Designing a minibinder against the archaeal glycotransferase AglB

A phenylalanine on a loop, next to the edge of a β-sheet, marked the site addressed on archaeal AglB (dolichyl-monophosphooligosaccharide–protein glycotransferase). A prediction model supplied every structure and binding outcome described here, and none was measured.

Target sequence: MNPSDAAFPLEALQHYRLVHESDTPLTRGNQVKTFEHVPGAKIMGKAAAGTGVSAALAVMTNKGRAFVYQQSNVTDSRGEFTLTVPYSTEGPIANGTNFDTRPLGSYRVSVGDKTYEMKVPEEYVLSGSVITI

Starting minibinder, 67 residues: RLFLAVNIVRDAEGREVVRPVRLELRGDDLHIYSPDGELLDIIRNLSPATREEIRRQGDNVVAPDGF

Computed backbone of the complex, before any changes:
């Protein structure tokens, strides 16, 4: 992320996944980024109230650029959290989205001191399904 | 399902500014133009399902807040 983070925040969108990007001019920004709107898979669970939670997934774009999708939250007063993520851990599906952006492995999900490796099916992203941990 | 493309440019102060795009399907390919008519991107070999969805939605809507 460049120093002007307002256009590309560290916390990523819950319902838009990057599916294609144009070349980036070296001296002047003039780029197109193409997103798909999705319901997003919901990673849910419980821990002590006020516990930090996060999910991170490495993603490769059609230009060979790697970035880390990251989202975070904090458990509520009931100790509950939801992380809504727009990227599956499956590659492009031949009969689904045919854009060239693909995941690089699994989500790393942190709940306080605990760490989980998670696969998120494409169908869950498309349906808004829940994965409880 | 909607596809959203945005044109990202830098203004005179160096800030990133989001602009809408114009979309044009040419055969199996999607051509993406700036508001000024400059061709900025081509997404090639779209599936029939993806092309039909783009035809249904028309030109892009404005980018969501926070882009």
């Amino acid at each position: 992320m460049n120093p002007s983070d307002a256009a590309f925040p560290l916390e990523a969108l819950q319902h838009y996944r990057l599916v294609h990007e144009s070349d980036t001019p070296l001296t002047r920004g003039n780029q197109v980024k193409t997103f798909e709107h999705v319901p997003g898979a919901k990673i849910m669970g419980k821990a002590a109230a006020g516990t930090g939670v996060s999910a991170a997934l490495a993603v490769m774009t059609n230009k060979g650029r790697a970035f880390v999708y990251q989202q975070s939250n904090v458990t509520d007063s009931r100790g509950e959290f939801t992380l809504t993520v727009p990227y599956s851990t499956e590659g492009p599906i031949a009969n689904g989205t045919n854009f060239d952006t693909r995941p690089l492995g699994s989500y790393r999900v942190s709940v306080g001191d605990k760490t989980y490796e998670m696969k998120v099916p494409e169908e869950y992203v498309l349906s808004g399904s829940v994965i409880t941990i | 399902r909607l596809f959203l493309a945005v044109n990202i440019v830098r203004d005179a102060e160096g800030r990133e500014v989001v602009r809408p795009v114009r979309l044009e399907l040419r055969g199996d390919d999607l051509h993406i133009y700036s508001p000024d008519g400059e061709l900025l991107d081509i997404i090639r070999n779209l599936s029939p399902a993806t092309r039909e969805e783009i035809r249904r939605q028309g030109d892009n809507v404005v980018a969501p807040d926070g882009f």

The binder's first strand paired with the target through backbone hydrogen bonds to Q31, K33, F35 and H37. Binder F3, I43, L46 and T50 gathered around the loop phenylalanine, target F99. Each round made its replacements in the running best, initially this design.

In round 1, R1K, F3R and E16L together reduced predicted binding. Arginine at position 3, on the first strand, still reached target F99 but no longer packed against E36, and binder L46 and T50 lost F99. The other two positions made only glancing contact, so a disturbed hydrophobic cluster was a plausible cause.

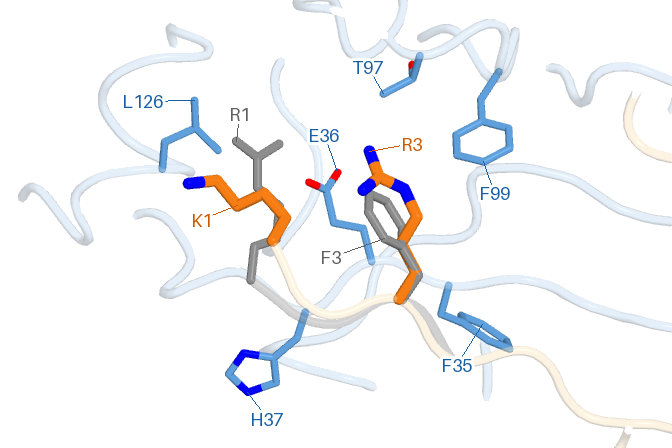
F3R and R1K near target E36, H37 and F99, with old side chains gray, new ones orange and target residues blue. The close-ups each come from a single predicted structure, whose polar contacts are dashed; a bond that most other predictions lack is treated as absent in the text.

Round 2 introduced V6W and V9Y into the first strand, and predicted affinity decreased. The tryptophan reached target P3, L10 and F35, while the tyrosine exchanged target N30 for G29. Binder F67 lost F35 and T50 lost F99, suggesting that the added bulk displaced existing packing.

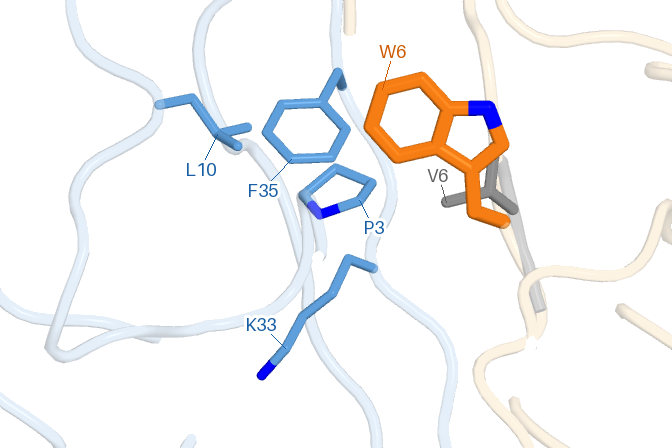
V6W beside target P3, L10, K33 and F35.

With F3E and E16W in round 3, the modelled interface deteriorated sharply. The tryptophan, on the second strand, found target P3 and Q31, but positions 3, 43, 46 and 50 all lost target F99. A carboxylate probably suited neither that ring nor the acidic target E36.

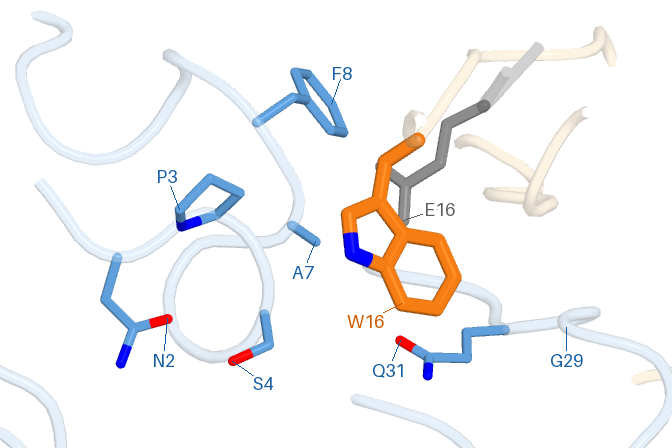
E16W near target P3, S4 and Q31.

Round 4 placed R1E and L2I in the N-terminal loop and left predicted binding essentially unchanged. Isoleucine preserved the backbone bond to target H37, and the glutamate lay against target E36 despite their like charges. The starting design remained the running best.

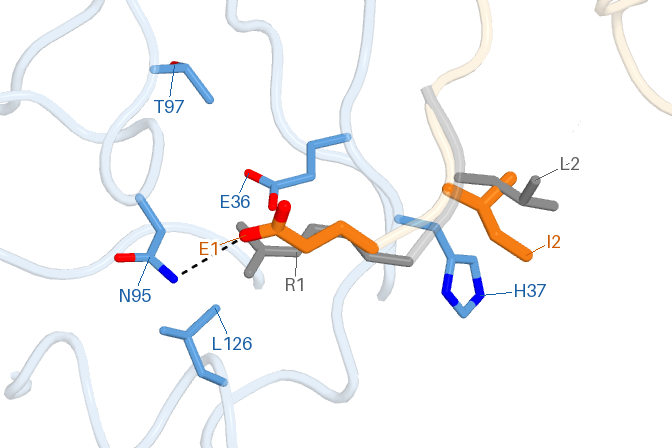
R1E and L2I near target E36 and H37.

Round 5 combined E16D, D41R and F67L, which the calculation strongly disfavored. The model could not place the binder reliably, so new contacts could not be read. Previously, D41 on the fifth strand had hydrogen-bonded to target H20, and the terminal F67 had rested on target L13, Y16 and F35.

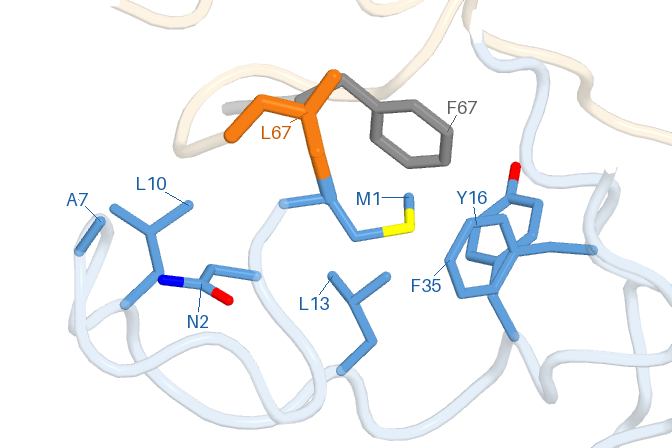
F67L with target L13, Y16 and F35.

In round 6, L2R, V18A and E38R were predicted to boost binding, and all three were carried forward. The binder shifted, and R2 added packing and a salt bridge with target E36 to its backbone bond with H37. A18, on the second strand, brushed target P3 and S4, while loop position 38 still only grazed target N30. The charge pair was the likeliest contributor, although it was not tested alone.

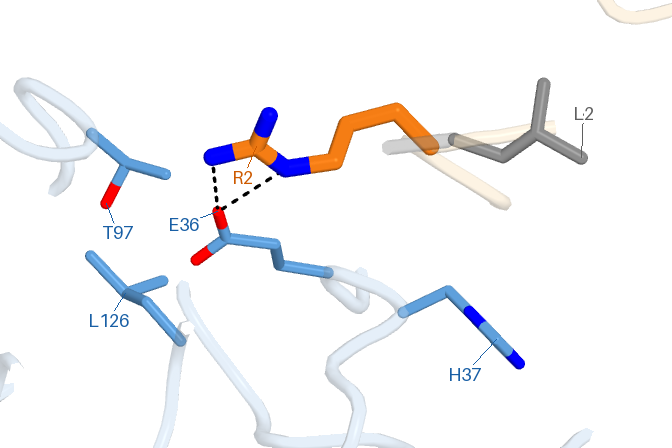
L2R near target E36, H37 and T97.

Round 7 made F3M and D41E, and predicted affinity fell steeply. The longer acid added packing on target H20, but M3 and binder L46 both lost target F99. The salt bridge to target E36 passed from binder R2 to R1, hinting that the end of the strand was seated differently.

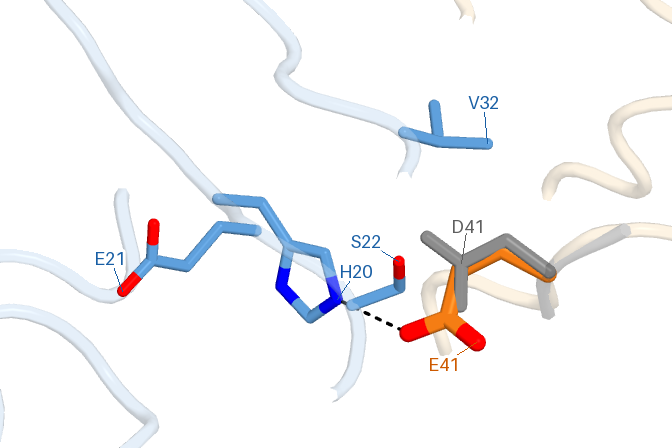
D41E beside target H20, S22 and V32.

After R38K, L40F and F67A in round 8, predicted binding was about the same, and the running best stood. On the fifth strand, phenylalanine covered target N30 and V32 as leucine had. Positions 38 and 67 gave up only marginal contacts, which may explain the tolerance.

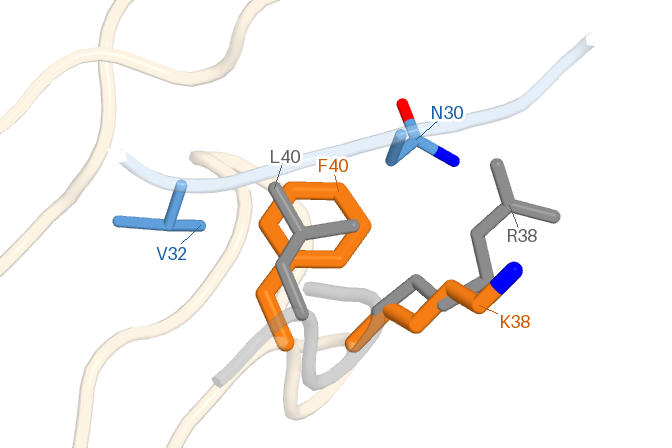
L40F and R38K near target N30 and V32.

Round 9 brought V6I and T50V, and the modelled interface improved, making this the running best. Isoleucine kept target P3 and extended to F35, while valine, in the helix, packed on target T97 as well as F99. Binder R2 gained a hydrogen bond to T97 and S47 met target N95, although F3 left F99. Both replacements kept a β-branched shape while adding nonpolar surface, probably a close fit to these patches.

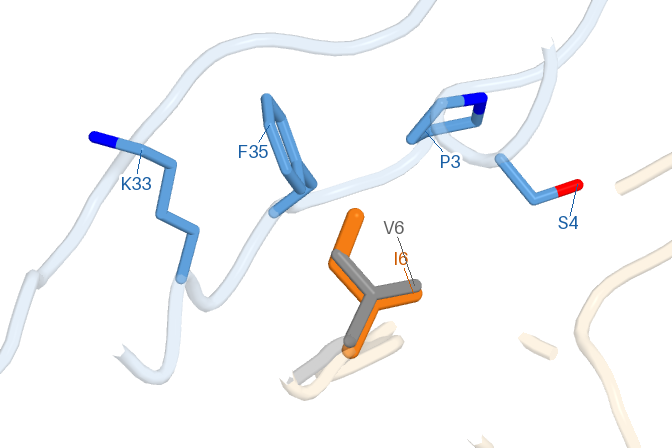
V6I among target P3, K33 and F35.

In round 10, D41L and I43Q on the fifth strand greatly reduced predicted binding. Leucine retained the aspartate's packing on target S22 and V32. Glutamine hydrogen-bonded to target T34 but lost F99, and binder R2 lost its bond to T97. The new polar contact apparently could not replace nonpolar packing, though removing the aspartate may also have mattered.

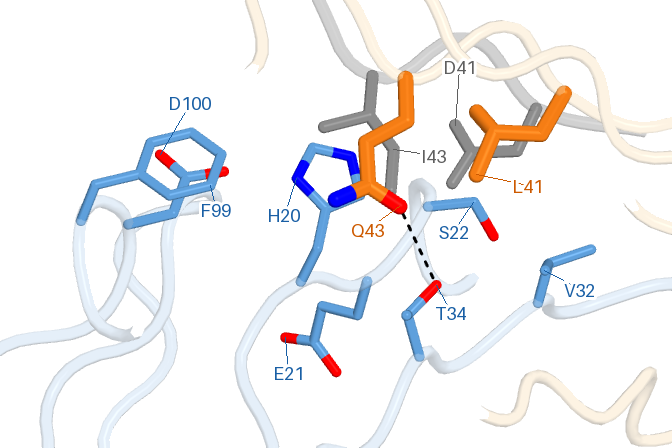
I43Q and D41L near target H20, S22, T34 and F99.

Round 11 tried R2N, L4N and F67Y, a set heavily disfavored by the calculation. Both asparagines maintained the strand's backbone bonds, but position 2 lost its hold on target E36 and T97. The tyrosine lost the contacts that F67 had by then formed with target N2 and P3. Strand pairing alone seemed insufficient.

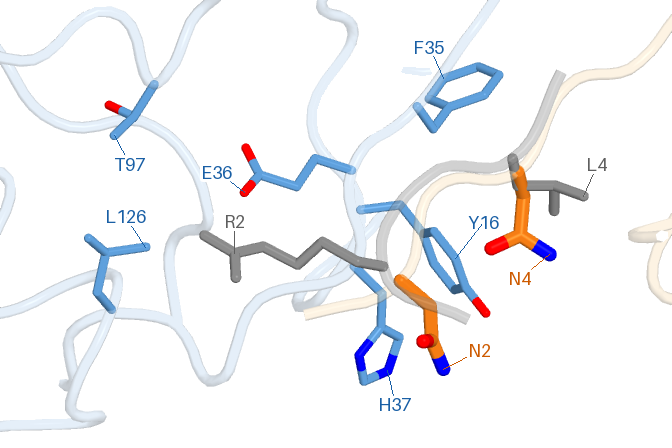
R2N and L4N along target F35, E36 and H37.

In round 12, R2N, L4F and E16Q were predicted to diminish binding. In a shifted pose, F4 packed on target Y16 and F35, and Q16 on target A7 and L26. These gains apparently did not repay the loss of the arginine's links to target E36 and T97.

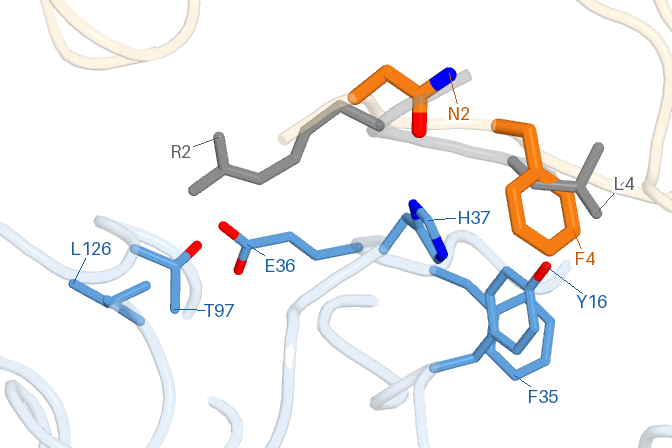
L4F and R2N near target Y16, F35 and E36.

With F3W, I8T and R38M in round 13, predicted affinity decreased markedly. Tryptophan reached target T34 and F99 but left E36, and the binder moved, separating R2 from E36 and T97. On the first strand, the smaller, polar T8 no longer packed against target K33, while M38 lost the arginine's contact with target R28. Any of these losses could have contributed.

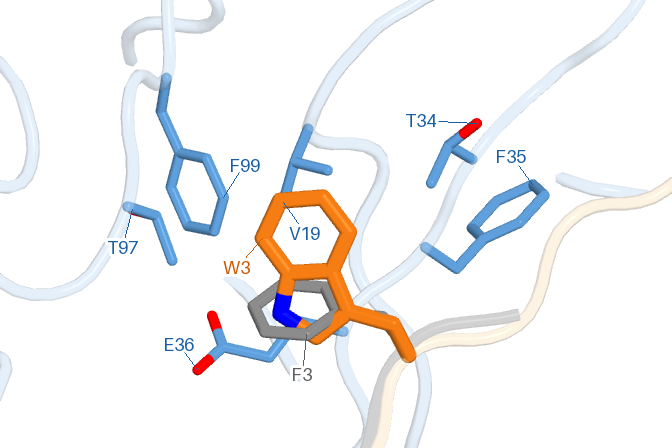
F3W among target V19, T34, T97 and F99.

Round 14 introduced A5E, L39M and L46W, and the modelled interface deteriorated badly, leaving no dependable pose. A5, on the first strand, had sat against target T34, and loop residue L46 against target F99, whereas L39 had no stable contact. Crowding at the first two sites was possible, but no contacts were available to confirm it.

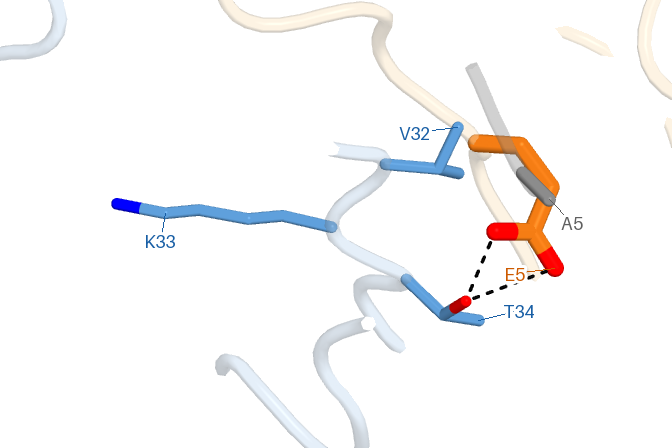
A5E near target V32, K33 and T34.

In round 15, F3R and L4F lowered predicted binding substantially. R3 formed a salt bridge with target E36 and touched F99, while F4 reached target Y16. However, the pose moved, R3 lacked the phenylalanine's packing on target V19 and T97, and binder R2 lost its bond to T97. An added charge pair seemed a poor exchange for that arrangement.

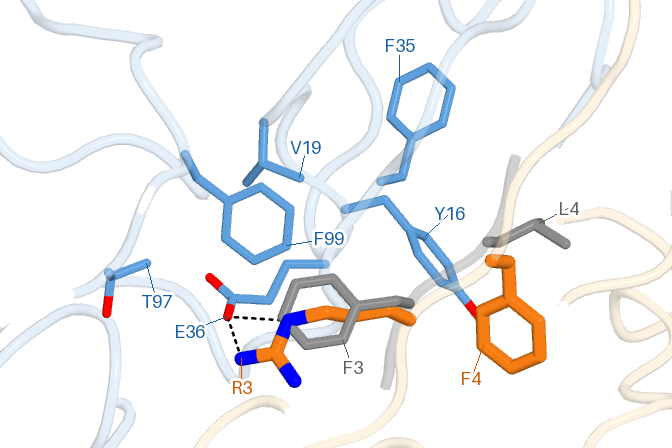
F3R and L4F near target Y16, V19, E36 and F99.

Round 16 paired A18V with I43P, and predicted affinity dropped sharply. Restoring valine removed the alanine's packing on target S4, and proline kept target H20 but lost T34 and F99. The binder shifted, and R2 lost target E36 and T97. Proline, lacking a backbone NH, may also have distorted the fifth strand.

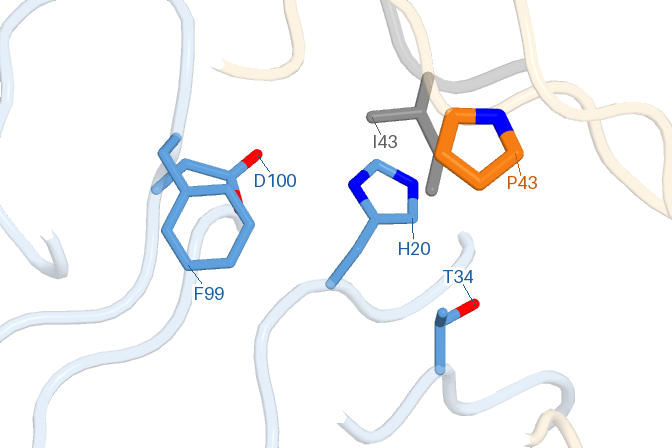
I43P beside target H20, T34 and F99.

The best design overall came from round 9 and carried L2R, V6I, V18A, E38R and T50V. Its interface was modelled with confidence, and its predicted binding far exceeded that of the start.

Final sequence: RRFLAINIVRDAEGREVARPVRLELRGDDLHIYSPDGRLLDIIRNLSPAVREEIRRQGDNVVAPDGF

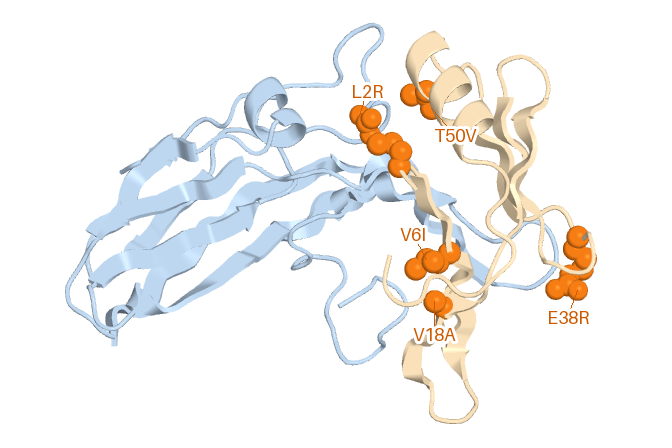
The final complex, with the target pale blue, the binder pale orange and side chains that differ from the start as orange spheres.

The predictions favored a binder strand paired through positions 2, 4, 6 and 8 with target H37, F35, K33 and Q31. Along it, they preferred arginine at 2 for target E36 and T97, phenylalanine at 3, and isoleucine at 6 against target P3 and F35. Around target F99 they favored aliphatic side chains: binder I43, L46 and V50. Small residues at binder positions 5 and 18 and aspartate at 41 belonged to the same arrangement, although the contacts did not explain the preference for aspartate.

Because replacements came in groups, these individual assignments remained inferences. The calculation disfavored every set that replaced binder F3 or D41, put asparagine at 2, glutamine or proline at 43, or tryptophan at 6 or 46. It gave no advantage to new contacts that came at the expense of packing around target F99 or of the hold of binder R2 on target E36 and T97.